Interviewer: This site on holo-ACP synthase from Mycoplasmatota mixes greasy side chains with polar, charged loops, so a binder has to cover the former without leaving buried polar groups unpaired. The target sequence, possibly a single domain, is: MIGIDITKLSRFKNKTDAFLKKVLHPNELVLYNQLNNDEKIKFLATRWVIKEAIFKANNQKSSFSKLNIVKNKLKYWLIDNNEIIDHRFQISTSNDGDFVVAVVYLIDRR

The starting nanobody is: QVQLQESGGGLVQAGGSLRLSCAASGSVTPLLFAGWYRQAPGKQREFVAISLLDITIYAGSVKGRFTISRDNAKNTVYLQMNSLEPEDTAVYYCNVRLGFKEYWGQGTQVTVSA

This is the structural model for those sequences.
């Protein structure tokens, strides 16, 4: 299963705390709060587009704040509730100018 | 259930060093998200350092002096504190985040004398 999504970085300027809590997992919020303003915009937009792509790949309706995305060695991973990387979700992103795109490949392991 | 035990605190002169340890036990997988916070008397608890995979983040007041590290085989997180100053005097707390659950240790006192 493959999901793809694209968004604009500029859509994520000046977001409220309520919006952040709806979109970001609590562990993502901890990291977000340590970033400067430009990094915050990119962080939020990137998590948004990845989470949209995840929903398209697995066809599930769950809240964005339940998905914990971590960047490690230039790659993004979905972390489960036991803090284990879910390797079934292969995630790639790209950005050019004001746009960021995410592709998610969900490996069906049954 | 996760239990955290801090150790390594104590009294040290300004300019000195201490190494804090936080051992995790119980139903623990490899620690991916662990950190250190501190609380001085009469102040709110403040962020010191976070370790998540290969990412480390430090509060500005400790950057360059403190180093967080971990040993996943021992489920232990460390805080190496160098060039200590009286302003670093606080109770230091270990924190581990697992999914939506957050765990805290009981704290270890660090006192830096002038």
């Amino acid at each position: 299963m493959i999901g793809i999504d694209i968004t604009k970085l500029s859509r994520f300027k000046n977001k409220t705390d309520a919006f952040l809590k709806k979109v970001l997992h609590p562990n993502e919020l901890v990291l977000y709060n340590q970033l400067n303003n430009d990094e915050k915009i990119k962080f939020l937009a990137t998590r948004w587009v990845i989470k949209e792509a995840i929903f398209k790949a697995n066809n599930q309706k769950s809240s964005f704040s339940k998905l914990n995305i971590v960047k490690n060695k230039l790659k993004y991973w979905l972390i489960d509730n036991n803090e284990i990387i879910d390797h079934r979700f292969q995630i790639s992103t790209s950005n050019d100018g004001d746009f960021v795109v995410a592709v998610v490949y969900l490996i069906d392991r049954r | 259930q996760v239990q955290l035990q801090e150790s390594g605190g104590g009294l040290v002169q300004a300019g000195g060093s201490l190494r804090l340890s936080c051992a995790a036990s119980g139903s623990v997988t490899p620690l991916l998200f662990a950190g250190w916070y501190r609380q001085a008397p009469g102040k709110q608890r403040e962020f010191v350092a976070i370790s998540l995979l290969d990412i480390t983040i430090y509060a500005g007041s400790v950057k360059g002096r403190f180093t967080i590290s971990r040993d996943n085989a021992k489920n232990t997180v460390y805080l190496q504190m160098n060039s200590l100053e009286p302003e670093d005097t606080a109770v230091y707390y270990c924190n581990v985040r697992l999914g939506f659950k957050e765990y805290w240790g009981q704290g270890t006192q660090v006192t830096v004398s002038a």

How do they meet?

Designer: Every structure and binding outcome here comes from computation rather than measurement. Numbering is sequential along each chain, not by an antibody scheme. The binder's CDR1 spans the target's helix around V30 and its loop around E83, CDR2 reaches the strand from V70 to N72, and CDR3 lies near H25 and N81.

Interviewer: Start with the binder's F100→Q. That CDR3 ring rests against the target's H25, P26, K66 and N81.

Designer: Predicted affinity is lower, and no reliable pose emerges. A flexible amide is probably a poor substitute for a broad, nonpolar ring against histidine and proline.

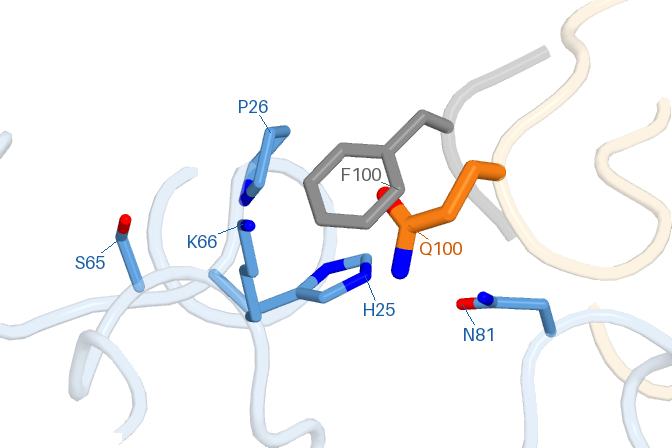
F100→Q overlaid on the parent's pose near target H25, P26 and K66, with the old side chain gray, the new one orange and target residues blue. Only one of the repeated predictions is pictured each time, with dashes for its possible hydrogen bonds; the text counts only contacts that most of the models share.

Interviewer: What about F33→S/L52→F/D54→N/F100→L? F33 lies on target N27, V30 and L31, L52 on target L31 and V70, and D54's backbone hydrogen-bonds to target N72. F100 sits as before.

Designer: The set is expected to reduce affinity. The binder's placement is uncertain; losing both aromatic rings may matter, but no single change can be blamed.

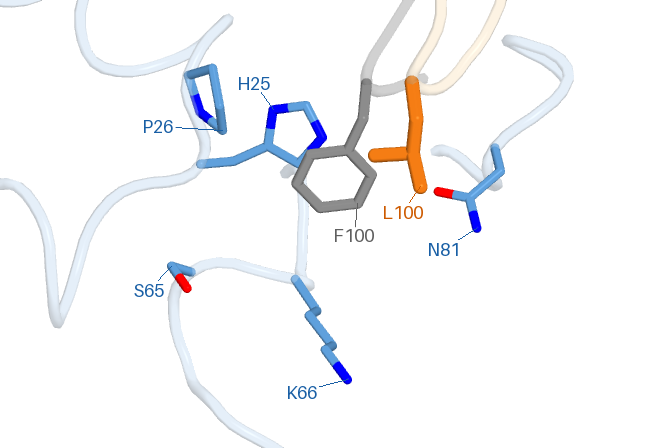
F100→L overlaid on the parent's pose near target H25, P26 and K66.

Interviewer: Next is L32→R/R97→E. In CDR1, L32 contacts target I79 and E83. In CDR3, R97 hydrogen-bonds to target N27 and leans on V30.

Designer: This is predicted to impair binding, with no dependable pose. Arginine may suit the nonpolar I79 poorly, while glutamate lacks arginine's reach and hydrogen-bond donors.

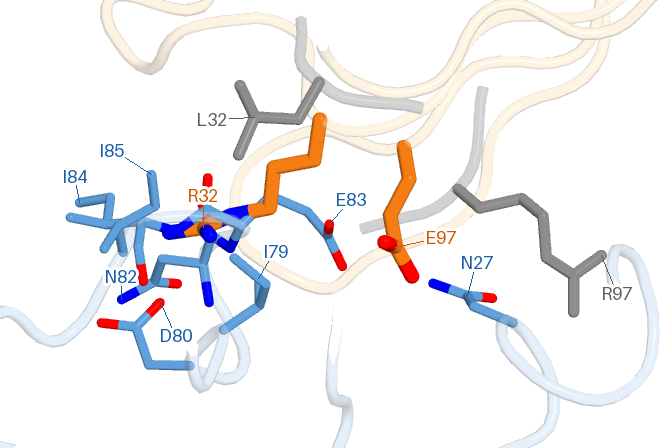
L32→R/R97→E overlaid on the parent's pose near target N27, I79 and E83.

Interviewer: And I57→K/K101→T? I57 in CDR2 grazes target L31 and Q34, while K101 in CDR3 has no lasting contact.

Designer: Predicted affinity is lower. The pose is unresolved, so I can only suggest that a charge is unwelcome beside the target's leucines.

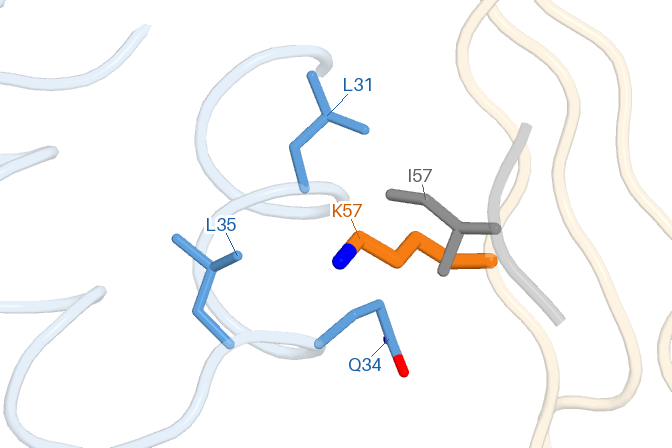
I57→K beside target L31, Q34 and L35.

Interviewer: Take I55→T, where the CDR2 isoleucine only brushes target K71.

Designer: Predicted affinity is much higher, and this becomes the parent sequence. Threonine hydrogen-bonds to the backbone of target K71, although F100 loses touch with target N81. Threonine keeps the branched shape but adds a hydroxyl, which probably suits an exposed strand edge.

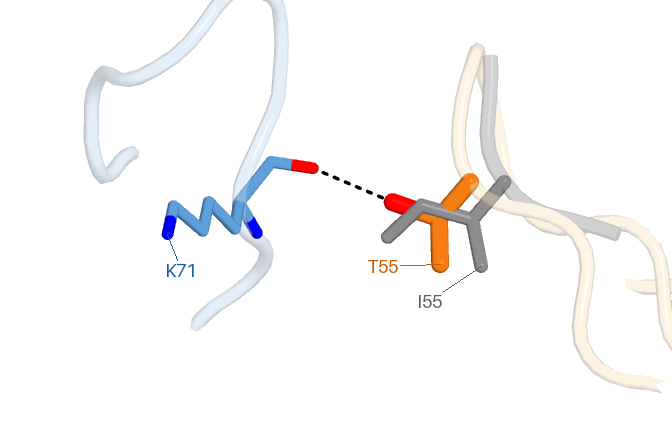
I55→T beside target K71.

Interviewer: Now I50→L/L52→P/D54→N/G99→P. I50 contacts target L31, and L52 target L31 and V70. D54 meets target N72 and K73, bonding to the latter's backbone. G99's backbone hydrogen-bonds to target N27 and E83.

Designer: These changes are expected to reduce affinity sharply, and no convincing complex forms. Proline restricts the backbone and lacks an amide hydrogen, so it could distort either CDR.

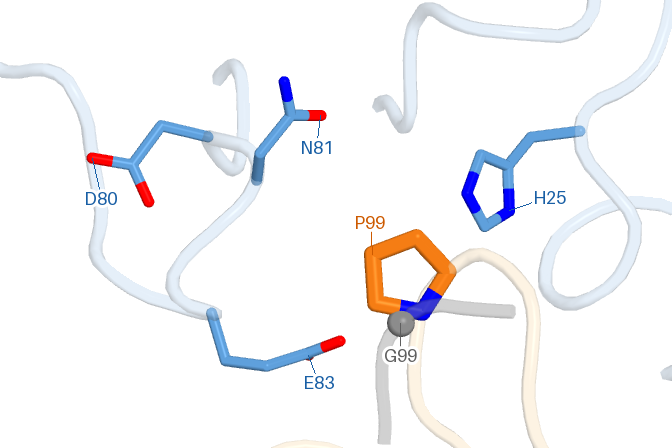
G99→P near target H25, N81 and E83.

Interviewer: What of P30→N/L31→I/L52→D/I57→L? The binder's P30 and L31, in CDR1, make no steady contact. L52 lies on target L31 and V70, and I57 skims target L31, Q34 and L35.

Designer: Together they are predicted to improve binding, and all enter the parent sequence. N30 hydrogen-bonds to the backbone of target E83, L57 settles onto target L31 and L35, and D52 keeps leucine's partners. I31 stays out of contact. D54 no longer rests on target K73, and G99 loses its bond to target N27. The new backbone bond and closer leucine packing plausibly outweigh those losses, though their shares can't be separated.

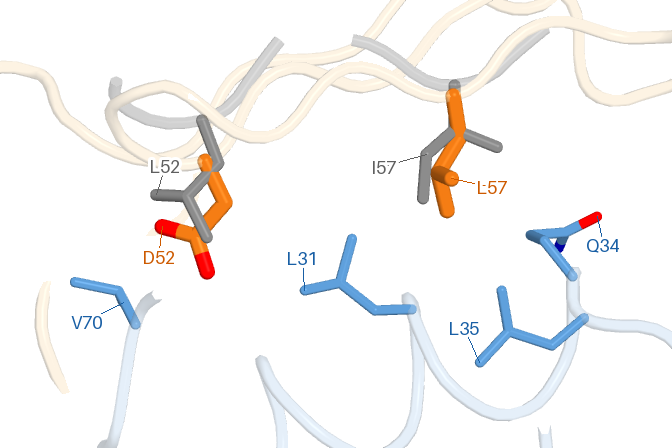
L52→D/I57→L near target L31, L35 and V70.

Interviewer: Consider L98→F/G99→Y in CDR3. L98 hardly reaches target E83, to which G99's backbone hydrogen-bonds.

Designer: Predicted affinity is lower. Yet F98 presses against target E83, and Y99 keeps the backbone bond while contacting target N81, N82 and E83. The contacts don't explain the decline; perhaps the turn needs glycine's flexibility, or the rings shield polar groups from water.

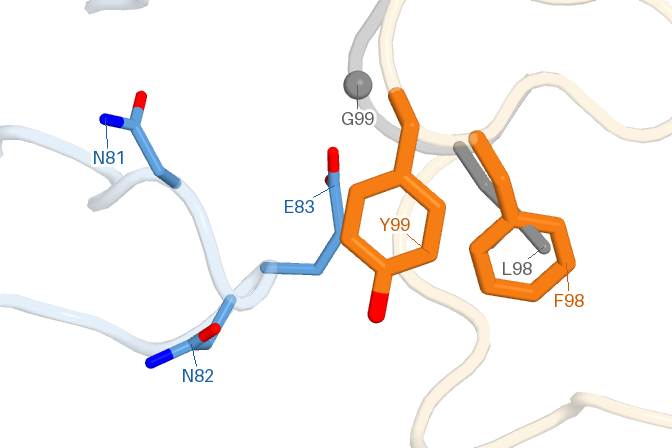
L98→F/G99→Y beside target N81, N82 and E83.

Interviewer: How about D52→Y/L57→Q? D52 sits against target L31 and V70, and L57 against target L31 and L35.

Designer: The pair is expected to reduce affinity. Y52 adds hydrogen bonds to target N68 and E83, Q57 bonds to the backbone of target L31, and CDR3 regains contacts. But N30 loses its bond, and L32, I50 and position 57 part from target I79, L31 and L35, respectively. The added polar contacts apparently don't repay the lost nonpolar packing.

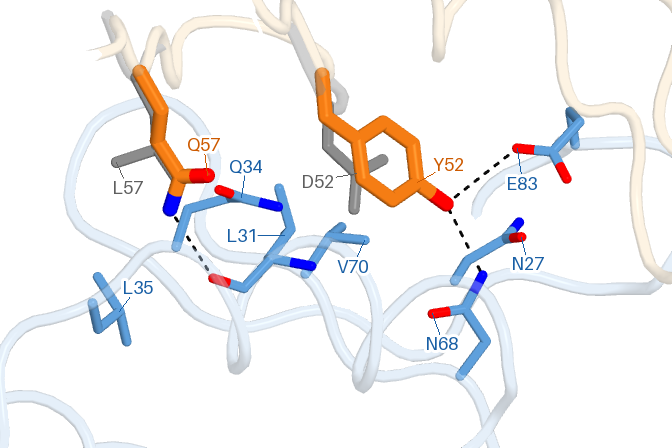
D52→Y/L57→Q near target L31, L35, N68 and E83.

Interviewer: Then T55→A/F100→D. In this parent T55 only grazes target K71, and F100 covers target H25, P26 and K66.

Designer: That is predicted to impair binding. A55 still grazes K71, whereas D100 finds no stable partner despite the target lysine nearby. Losing the ring is a likely cause, as with glutamine, but losing threonine's hydroxyl may contribute.

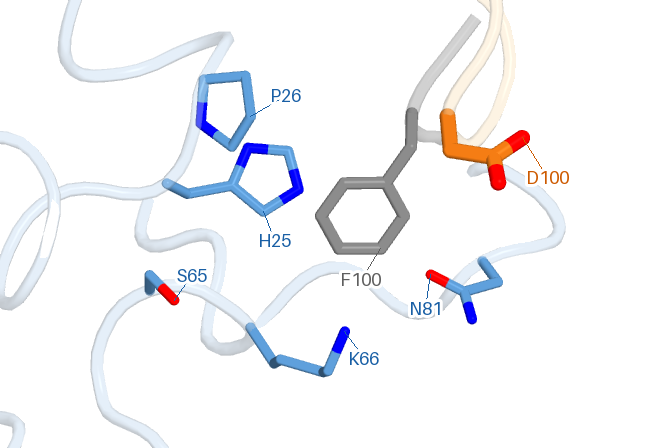
F100→D near target H25, P26 and K66.

Interviewer: And L32→K/D54→F/L57→Y/F100→S? L32 touches target I79 and E83, D54 target N72, L57 target L31 and L35, and F100 the same patch as before.

Designer: Predicted affinity is far lower. K32 bonds to the backbone of target E83, and F54 spreads from target V70 to W77 and I85. However, K32 leaves target I79, Y57 leaves target L35, and S100 disengages. N30 and L53 also lose their contacts. The new ring at 54 seemingly can't offset such widespread losses.

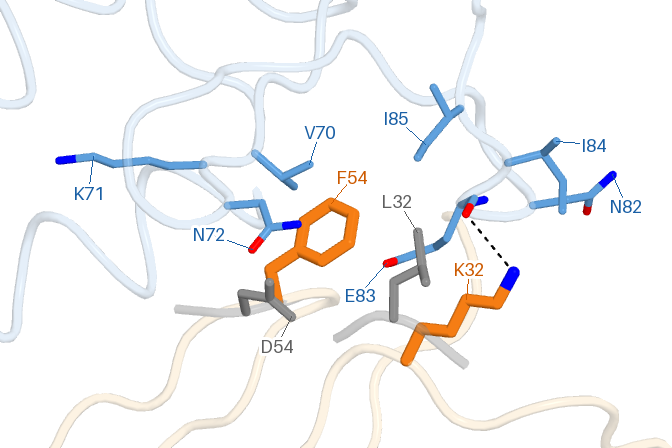
L32→K/D54→F near target V70, N72, E83 and I85.

Interviewer: What happens with T29→R? This CDR1 threonine just brushes target N82.

Designer: Predicted affinity is essentially unchanged, so the parent sequence stays. Arginine lies more fully against N82, but contact with a polar loop residue may be worth little when it immobilizes a long side chain.

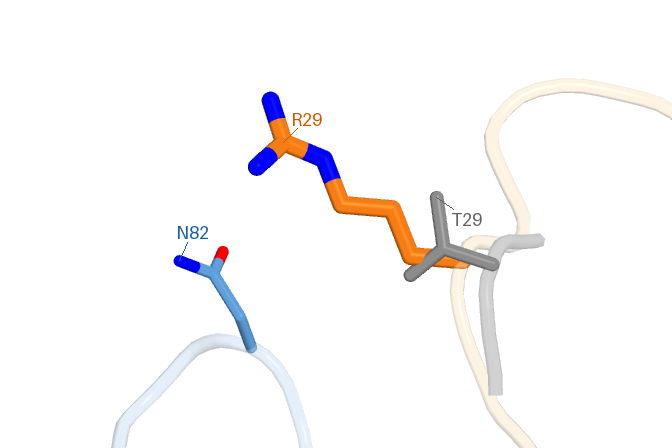
T29→R beside target N82.

Interviewer: Take L32→I/F33→E/D54→W/L57→F. L32 contacts target I79 and E83, F33 target N27, V30 and L31, D54 target N72, and L57 target L31 and L35.

Designer: The combination is predicted to impair binding severely and yields no trustworthy pose. Glutamate at 33 would put a charge against nonpolar helix residues, though the larger rings could also crowd CDR2.

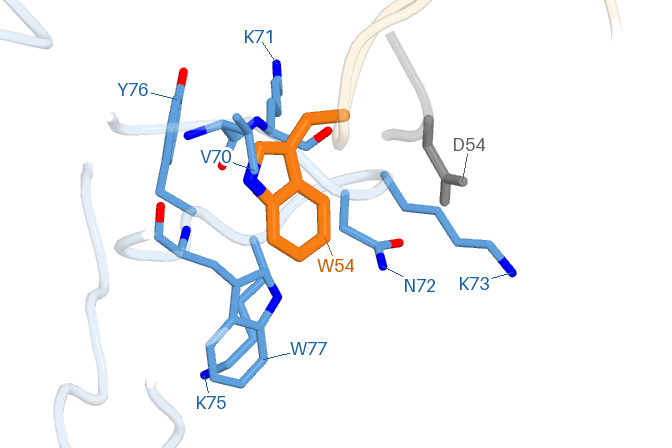
D54→W overlaid on the parent's pose near target K71, N72 and W77.

Interviewer: What about I50→W alone? That CDR2 isoleucine rests on target L31.

Designer: It is expected to reduce affinity greatly. Tryptophan covers target V30 and L31, while F33 leaves them for target V70, I79 and E83. D52 also loses target L31. The bulky ring appears to displace neighbors that already fit the helix.

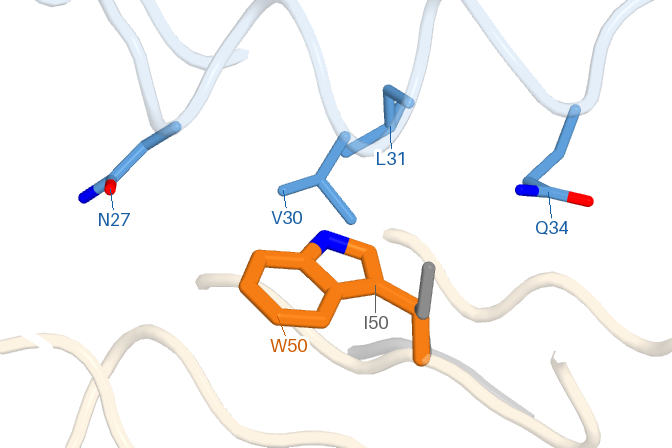
I50→W against target V30 and L31.

Interviewer: Next comes L32→I/D54→E/L57→I/R97→A. L32 meets target I79 and E83, D54 target N72, and L57 target L31 and L35. R97 bonds to target N27 and lies along V30.

Designer: Predicted affinity is much lower, with the docking left uncertain. Alanine can supply neither arginine's hydrogen bond nor its packing, but the subtler changes of shape may matter too.

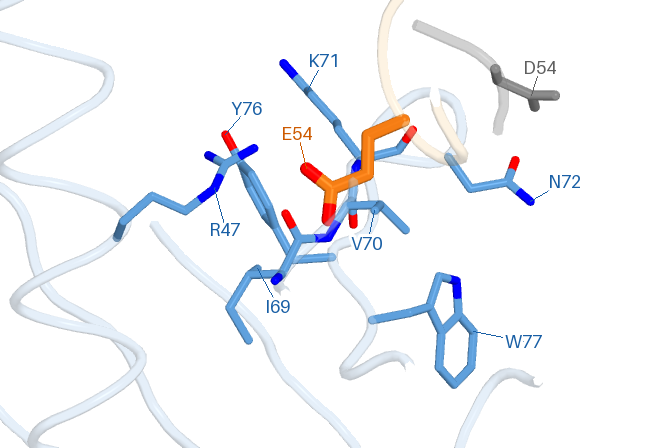
D54→E overlaid on the parent's pose near target K71, N72 and W77.

Interviewer: And K101→N, where the lysine has no persistent target contact?

Designer: Predicted affinity stays about the same, and the change isn't kept. Asparagine makes no steady contact either. That tolerance hints that K57 was the trouble in I57→K/K101→T, although the substitution and parent differ.

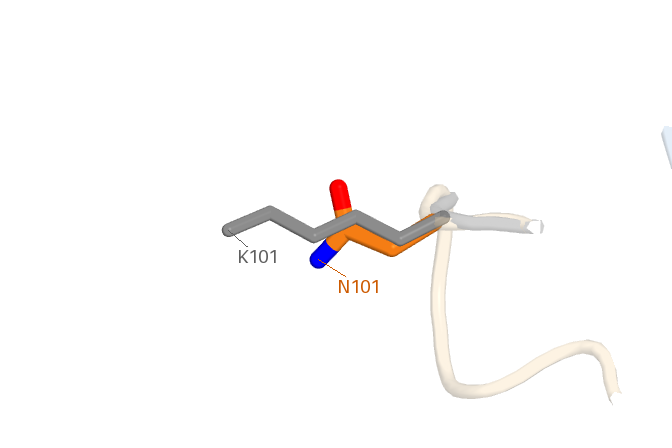
K101→N, with no target residue close enough to be drawn.

Interviewer: What of T29→R/L53→G? T29 brushes target N82, and L53 in CDR2 lies against target V70 and N72.

Designer: This is expected to enhance affinity, and both changes join the parent sequence. R29 rests on target N82, while G53 only skims the strand. D54 gains a backbone-to-backbone hydrogen bond with target K71, and N30 nestles against target E83 and I84. Since T29→R alone was neutral, glycine is the likelier contributor, perhaps by letting CDR2's backbone approach the strand.

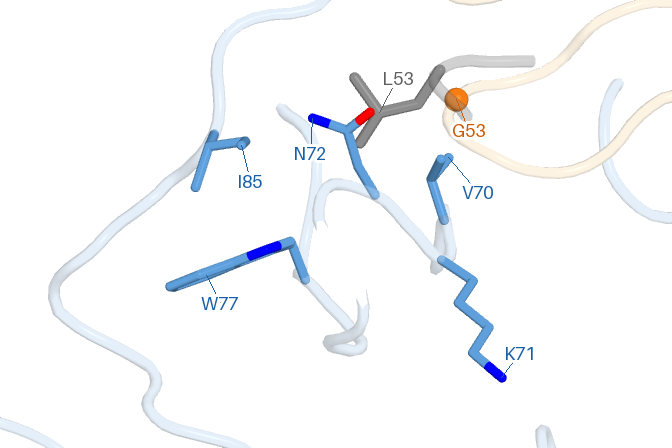
L53→G beside target V70, K71 and N72.

Interviewer: Which design comes out best overall?

Designer: That one, carrying T29→R/P30→N/L31→I/L52→D/L53→G/I55→T/I57→L. Its predicted affinity is far higher than the starting design's, and its interface is confidently modelled. The sequence is: QVQLQESGGGLVQAGGSLRLSCAASGSVRNILFAGWYRQAPGKQREFVAISDGDTTLYAGSVKGRFTISRDNAKNTVYLQMNSLEPEDTAVYYCNVRLGFKEYWGQGTQVTVSA

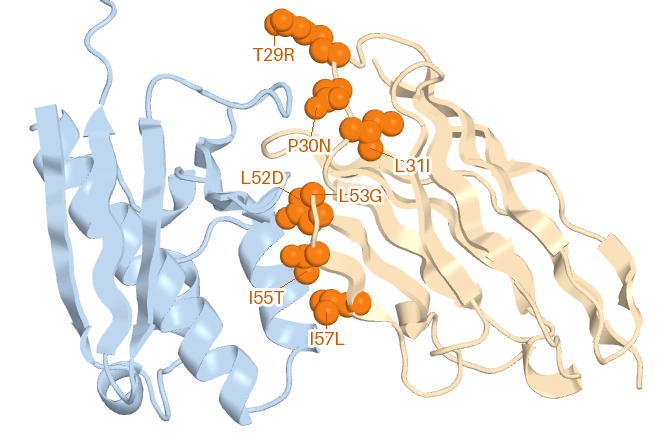
The whole final complex, with the target pale blue, the binder pale orange and side chains that differ from the start as orange spheres.

Interviewer: So what does this target want from a binder?

Designer: The predictions favor well-fitted nonpolar side chains flanked by backbone hydrogen bonds. The binder's F33, I50 and L57 cover the target helix around V30, L31 and L35, with framework F47 on target Q34 and R97 bonding to target N27. The binder's L32 covers target I79, and F100 supplies a ring against target H25 and P26.

Along the target's K71 strand, they favor small or polar residues: G53, D54 and T55. Threonine gives a large predicted gain, though its hydrogen bond doesn't persist in later models. At the target's N81 to E83 loop, they favor N30 and G99, both making hydrogen bonds to its backbone. D52 is accommodated, but lies near the like charge of target E83 and isn't shown to help by itself.

The clearest things to avoid are tryptophan-sized bulk at binder position 50 and a polar replacement for F100. Prolines at 52 and 99, charges at 32, 33 and 57, and replacing R97 also look unfavorable, though only in combinations. Extra contact is of little predicted value when it displaces packing that already fits.